Designing a minibinder against hydrolase Cof: a walk through the trials

Our target is hydrolase Cof, from Planococcaceae.

Target sequence: MDKKILFFDIDGTLYNSEKKLPSATYEAIKKAEENGHEVVIATGRSPFFLKPVLEELGLDSFISFNGQYVVYKGKVISERPIPMEIVEKLVVQAEEENNPVVFLDDVRMTSAAKDDVKVRTSMDSLFYPMPEVDGEYYKQSNTYQILLYVDEHGEERYANLFPELKLIRWHEFSVDVINKDVSKAYGIQQFLKHTAFEIEDAIAFGDGLNDVEMLQAAGTSVAMGNGHPKAKEAATFVTDHVDDDGLSKAMKKLGLW

Starting binder, 63 residues: SEEKRELFRRALEKVGGYPGLTPDNFVGFYLVSAEYLAEDPEYSEEDVEDFLEIAQEVEAKYF

The predicted pose of the binder on its target:
């Protein structure tokens, strides 16, 4: 069998409904690697939120921030941060409107606001610690995502002022700000440019709406039985539910282990 | 406790209900939050188990 490159979503694909890695999935992944296949995680998570998954699976290749930060065997091979000039313009606008900002790079969150109640409230809503304070951190490190603290009116205003960005509300007080034209599929394209694999050698596994583009783009793709109808429509075939060893069964069907 | 369970539920349901939030982002946040809670002496092992249980219920409701 020719060597393949395998792209896996995490939740609902690698990890079951109890947020655990099934033993059959772990074994299938390890045997696929033994057979010479490459294994890559494709996620919207930051690298620091992804780290526990990488450690459990013993992996060092991943697509993070929805394609904006790509690592191959421990080496960063592609980065698409929010351009610094755009971050600076957004920071200036946020200072003028007194809107708090939190920067996300590949290692941490950093707040531009000191002791801000909206930042604290939003972090407390997920029982998460306050970020360290450094309002100029974006000058020292790439920004892949911003937490912008605005209401719905501010959200509309920033969307109009920054057409190159996408705003996604995650809290009453705050929106996520990312590059508009990123996706897991974009990340796969960047990953493959630095390998000998072609898109026809790629096999993608996923379950969600944010996997649809990846499932469409890969040479072969598998939607989980627990997946969204649109993910199932996009995939080459549908396997069993994640709780019924669907991933290991699909990998067996494909001859990967 | 029932008071902490209600606090967890309200917080997680509010975040989980926002349009456009992806499963990866939501799960990433609450799993790391659970690790943080586990190291905080104000929260017991039972509190962390309750937090994760409620997070899973919220995830199933919205994603």

Everything here, structures and binding effects alike, is a computational prediction; no experimental measurements were used.

1. Trial one makes two substitutions in the starting design: A to Y at position 11 and F to D at position 29. Swapped in together, they are predicted to impair binding to the target. Position 11 lies on the binder's first helix and position 29 on its second. Neither the starting design nor this variant settles into a binding arrangement firm enough to read, so we can't say what either residue touches before or after. The contacts offer no explanation, and with two changes made at once, neither can be singled out. The starting design remains the working design, with A11 and F29 in place.

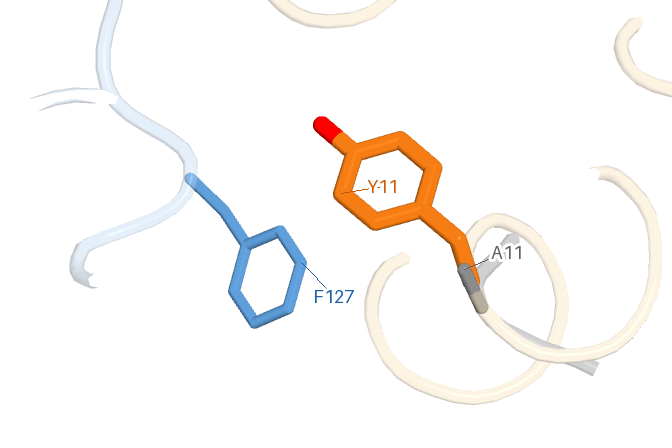
Close-up of A11Y, with the old side chain in gray, the new one in orange and the target's F127 in blue; the old binder is laid onto the new pose. The close-ups each come from a single predicted structure, whose polar contacts are dashed; the text goes by what most predictions agree on, which may be fewer bonds.

2. Trial two pairs A to N at position 11 with Y to K at position 18. According to the prediction, the two substitutions make the binder better at holding the target. Position 11 is on the first helix, and position 18 is in the loop that follows it. There is no trustworthy earlier pose to compare with, but now there is one to look at. The binder's N11 rests against the target's S125 and F127, and its K18 lies along the target's W170, H171 and E172. The lysine's positive charge plausibly suits a patch that includes the acidic E172. How much each substitution contributes is unknown, because they arrive together. Both are carried forward.

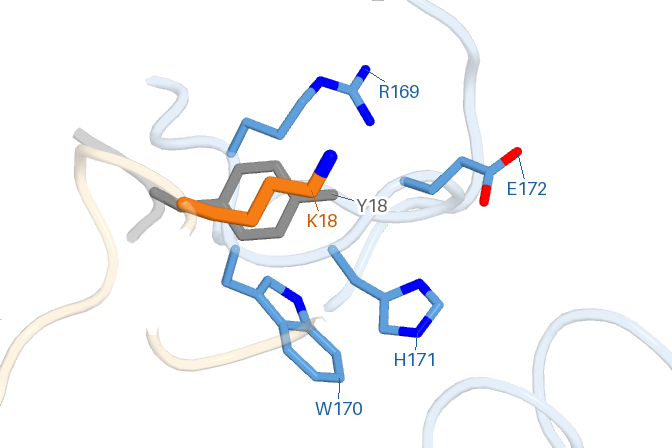
Close-up of Y18K, with the target's R169, W170, H171 and E172 drawn.

3. Trial three is a single substitution, G to D at position 20. Carrying it, the binder is, in relation to the working design, severely impaired in predicted binding. G20 sits in the loop between the first two helices, where it only grazes the target's I168 and R169. With aspartate there, the predicted pose is no longer dependable, so no new contacts can be read. Opposite charge alone might have made aspartate look welcome near R169, yet the prediction goes the other way. Perhaps this loop has little room for anything larger than glycine. G20 stays.

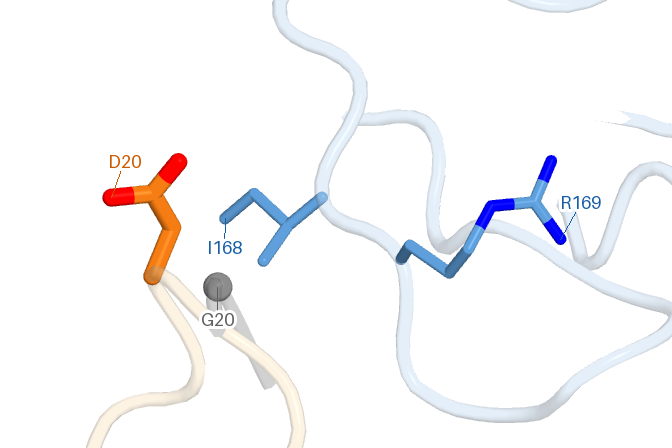
Close-up of G20D, with the target's I168 and R169 drawn.

4. Trial four substitutes F to K at position 29, on the second helix. The change seems to help, and by a large margin in the prediction. In the working design, F29 lies against the target's F49, M109, L126 and Y128, a largely greasy set of neighbors. K29 keeps L126, adds W170 and forms a salt bridge with the target's D176, while its backbone hydrogen-bonds to Y128. Around it, the binder's K18 now also reaches R169, and Y30 comes to rest on the target's K19. One awkward feature persists: the binder's D24 moves away from the target's D11 only to sit near another acid, D207. The likely reason for the gain is charge, since a lysine can pair with D176 and a phenylalanine cannot. K29 joins the working design.

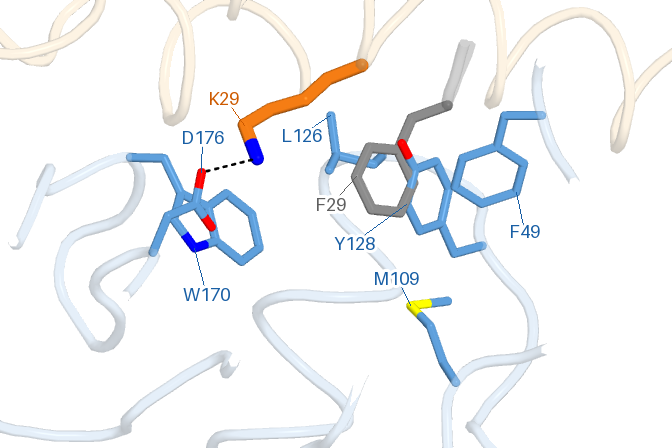
Close-up of F29K, with the target's F49, M109, L126, Y128, W170 and D176 drawn.

5. Trial five brings two substitutions, V to F at position 15 and E to F at position 59. Swapped into the working design, they are predicted to impair binding to the target drastically. Position 15 is on the first helix, where the valine nestles against the target's L126 and W170. Position 59 is on the third helix, where the glutamate forms a salt bridge with the target's K19. The double variant yields no reliable pose. Replacing E59 with phenylalanine removes the charge that pairs with K19, which may be part of the trouble, but the larger side chain at 15 could matter as well. The pair can't be separated, and V15 and E59 both stay.

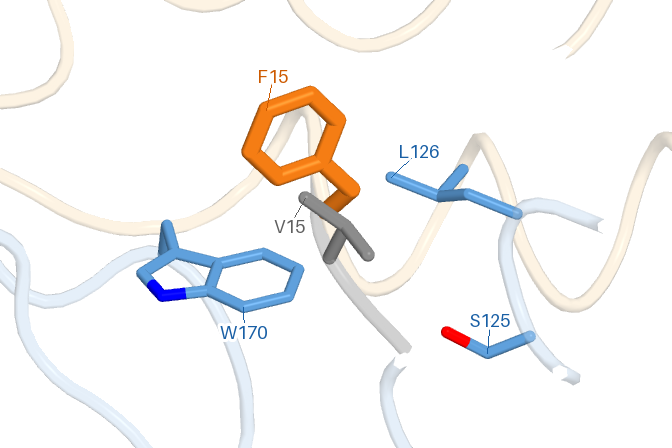
Close-up of V15F, with the target's S125, L126 and W170 drawn.

6. Trial six substitutes Y to H at position 30, on the second helix. According to the prediction, this makes the binder far worse at holding the target. Y30 hydrogen-bonds to the target's K19 and lies against it. H30 does neither, and only brushes L126. The salt bridge between the binder's E59 and K19 disappears too. There are compensations, as the binder's E35 picks up a salt bridge with the target's R45 and D24 is no longer crowded by D207, but they evidently don't make up the difference. A fair inference is that the smaller histidine cannot replace what tyrosine does at K19. Y30 stays.

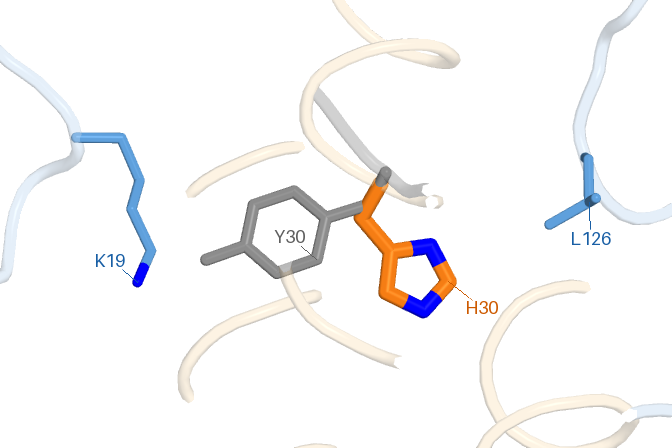
Close-up of Y30H, with the target's K19 and L126 drawn.

7. Trial seven returns to position 15 on the first helix, this time with V to L. Carrying this substitution, the binder is, in relation to the working design, improved in predicted binding. The valine touches the target's L126 and W170; the leucine gives up L126 and concentrates on W170. Meanwhile the side chain of the binder's N11, one helical turn away, gains a hydrogen bond to the backbone of the target's S125. Leucine is a little larger than valine and just as greasy, which probably suits the broad aromatic face of W170. L15 is carried forward.

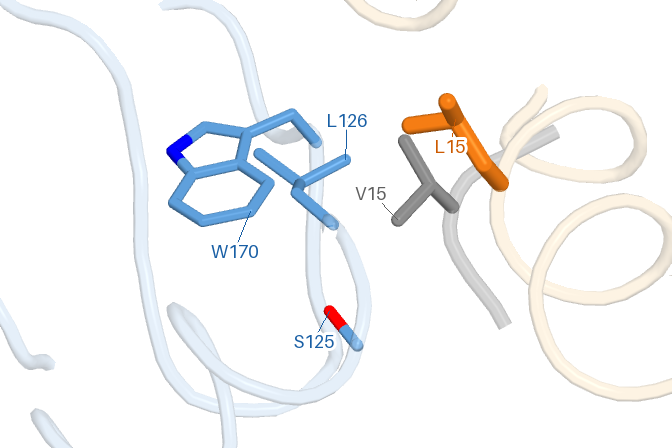
Close-up of V15L, with the target's S125, L126 and W170 drawn.

8. Trial eight substitutes N to A at position 11, on the first helix. The change seems to hurt, and the predicted loss is large. N11 has been hydrogen-bonding to the backbone of the target's S125 while resting on S125 and F127. Alanine keeps the contact with F127 and loses everything at S125. Elsewhere, the binder's N25 gains a hydrogen bond to D176, and Q56 settles against K19, without rescuing the design. The simplest reading is that alanine has no polar side-chain group to offer S125. N11 stays.

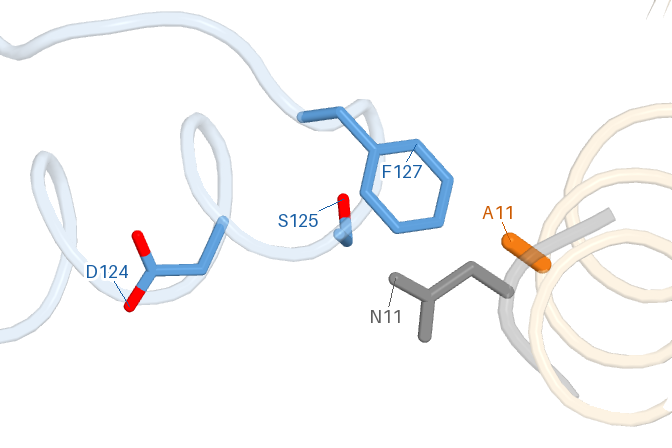
Close-up of N11A, with the target's D124, S125 and F127 drawn.

9. Trial nine changes two neighbors on the second helix, K to N at position 29 and Y to H at position 30. Swapped into the working design, these substitutions are predicted to impair binding to the target heavily. Before the change, K29 lies on the target's L126 and W170, bridges to D176 and hydrogen-bonds through its backbone to Y128, while Y30 just grazes K19 in this pose. Afterward, no dependable pose remains. Asparagine carries no charge to pair with D176, which may contribute. But Y30H was already harmful on its own in an earlier working design, so K29N can't be given the blame by itself. K29 and Y30 stay.

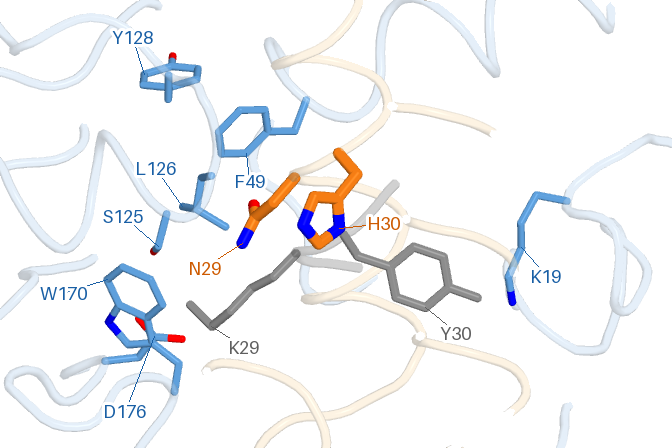
Close-up of K29N and Y30H, with the target's K19, F49, S125, L126, Y128, W170 and D176 drawn.

10. Trial ten substitutes N to D at position 25, on the second helix. According to the prediction, this makes the binder better at holding the target. The contacts do not tell us why: asparagine skims the target's I168, and aspartate does exactly the same. The two side chains are similar in size, and the new one carries a negative charge, but nothing in the pose shows that charge at work. We accept the result and leave the reason open. D25 is carried forward.

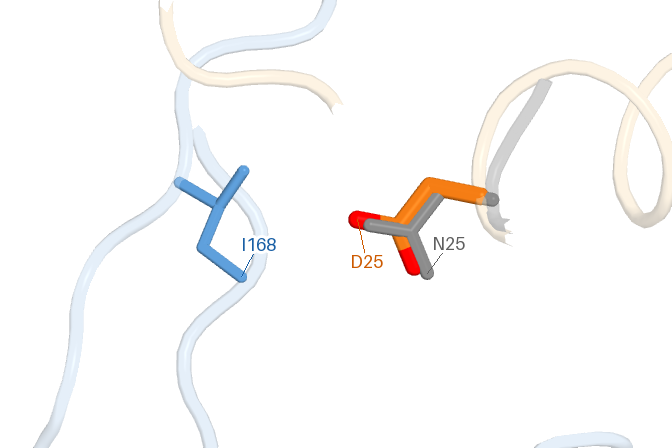
Close-up of N25D, with the target's I168 drawn.

11. Trial eleven combines E to R at position 6 with T to D at position 22. Carrying both substitutions, the binder is, in relation to the working design, about unchanged in predicted binding. Position 6 is on the first helix and position 22 in the loop before the second; neither original residue has a lasting contact with the target. R6 has none either, and D22 only just meets the target's N210. The binder's K18 gains R169, while N11 loses its contact with F127. These small shifts fit a flat result, though a flat pair can also conceal two effects that cancel. Without a gain, E6 and T22 stay.

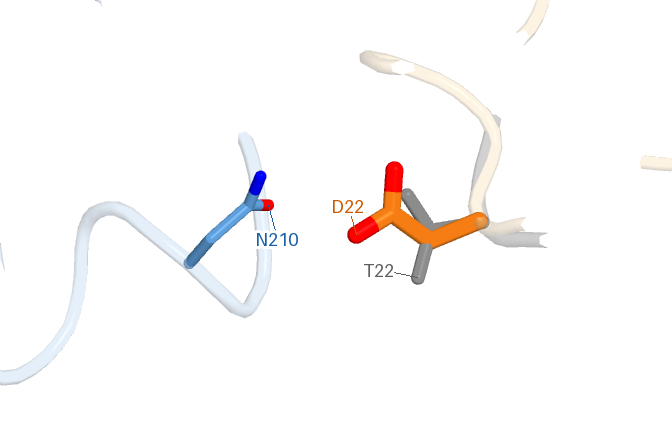
Close-up of T22D, with the target's N210 drawn.

12. Trial twelve takes E to R at position 6 alone, again on the first helix. The change seems to hurt, and badly, in the prediction. E6 makes no lasting contact with the target, and the variant gives no trustworthy pose, so the contacts can't explain the damage. The comparison with the previous trial is still instructive: the same arginine is tolerated when D22 accompanies it. Perhaps D22 offsets the harm, but T22D has not been tried by itself. E6 stays.

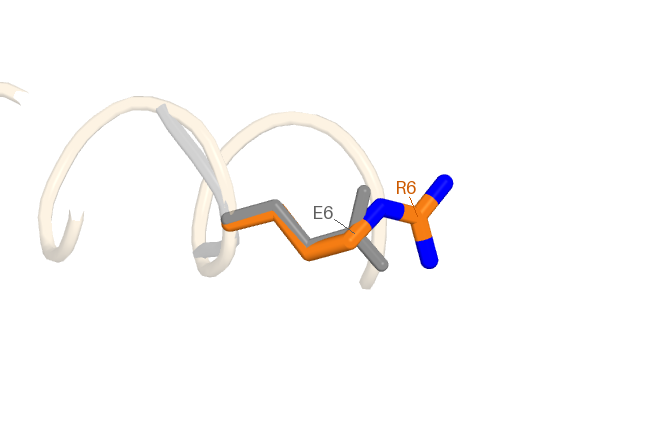
Close-up of E6R, with the variant laid onto the earlier design's pose; no target residue is close enough to be drawn.

13. Trial thirteen substitutes L to R at position 15, on the first helix. Swapped into the working design, this change is predicted to impair binding to the target severely. L15 lies against the target's W170, and with arginine there the pose can no longer be relied on. The likely problem is polarity: a long, charged side chain takes the place of a compact greasy one. L15 stays.

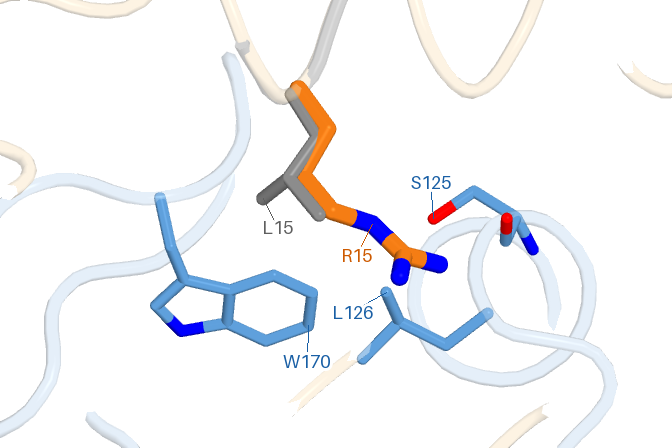
Close-up of L15R, with the variant laid onto the earlier design's pose and the target's S125, L126 and W170 drawn.

14. Trial fourteen makes two substitutions, Y to D at position 36 and Q to Y at position 56. According to the prediction, they make the binder much worse at holding the target. Y36, on the second helix, rests on the target's F49, Y128 and P129. Q56, on the third, uses its side chain to hydrogen-bond to the backbone of the target's S17. With both replaced, no firm pose survives. Putting a small acid where an aromatic ring met greasy neighbors is a plausible cause, but the loss of Q56 may matter too, and this trial can't separate them. Y36 and Q56 stay.

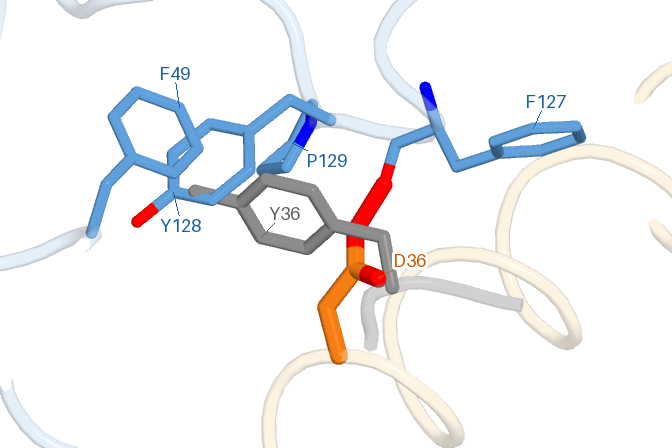
Close-up of Y36D, with the target's F49, F127, Y128 and P129 drawn.

15. Trial fifteen substitutes E to Q at position 35, on the second helix. Carrying it, the binder is, in relation to the working design, essentially unchanged in predicted binding. Glutamate rests on the target's P52, and so does glutamine. The two are nearly the same size, so the contact survives, and the negative charge seems to count for little here. E35 stays.

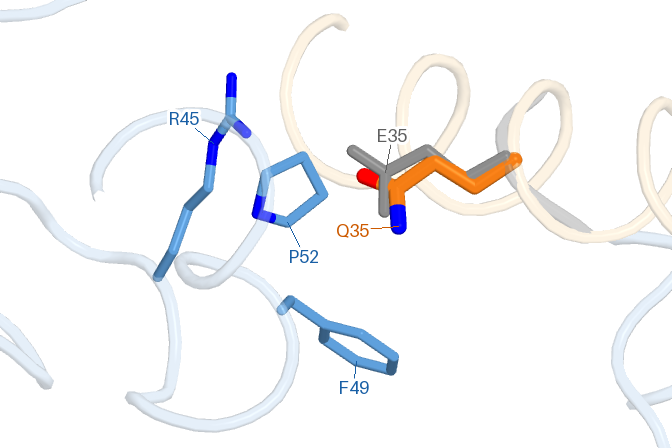
Close-up of E35Q, with the target's R45, F49 and P52 drawn.

That leaves the design from trial ten as the overall best. It differs from the start by N11, L15, K18, D25 and K29, and is predicted to bind far better.

Best design: SEEKRELFRRNLEKLGGKPGLTPDDFVGKYLVSAEYLAEDPEYSEEDVEDFLEIAQEVEAKYF

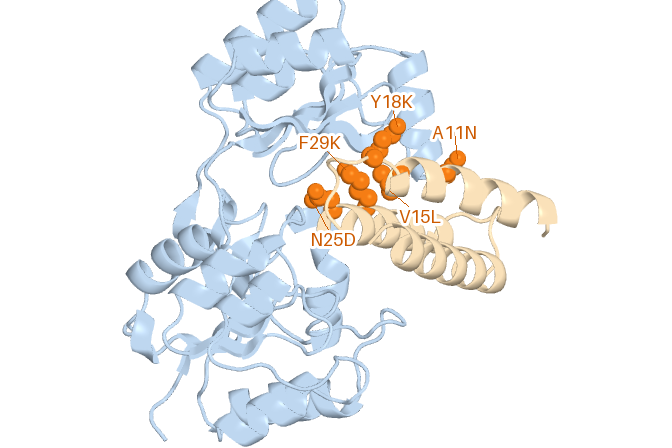
The whole final complex, with the target in pale blue, the binder in pale orange, and the side chains that differ from the start as orange spheres.

So what does this target want from a binder? On the first helix, the predictions favor asparagine at 11, a small polar side chain that can reach the backbone of S125; alanine there is costly. Position 15 calls for a greasy side chain against W170. Leucine is favored over valine, arginine should be avoided, and phenylalanine remains unsettled because it was tried only alongside E59F. In the loop, keep G20. K18 suits the stretch around W170, although its benefit was never separated from that of N11.

On the second helix, position 29 favors a lysine that can pair with D176, and position 30 a tyrosine that can engage K19. Y36 offers an aromatic surface to F49, Y128 and P129, and is best kept, though it was tested only together with Q56. Position 35 accepts glutamate or glutamine. D25 is favored for reasons the contacts don't reveal.

On the third helix, Q56 and E59 hold S17 and K19, and the predictions favor leaving them alone, with the caution that each was changed only as half of a pair. E6 is a reminder that a residue far from the target can still matter. Finally, be wary of adding negative charge beside the target's own acids: the binder's D24 still sits near D9, D207 and D211, an expected strain that none of these trials tests.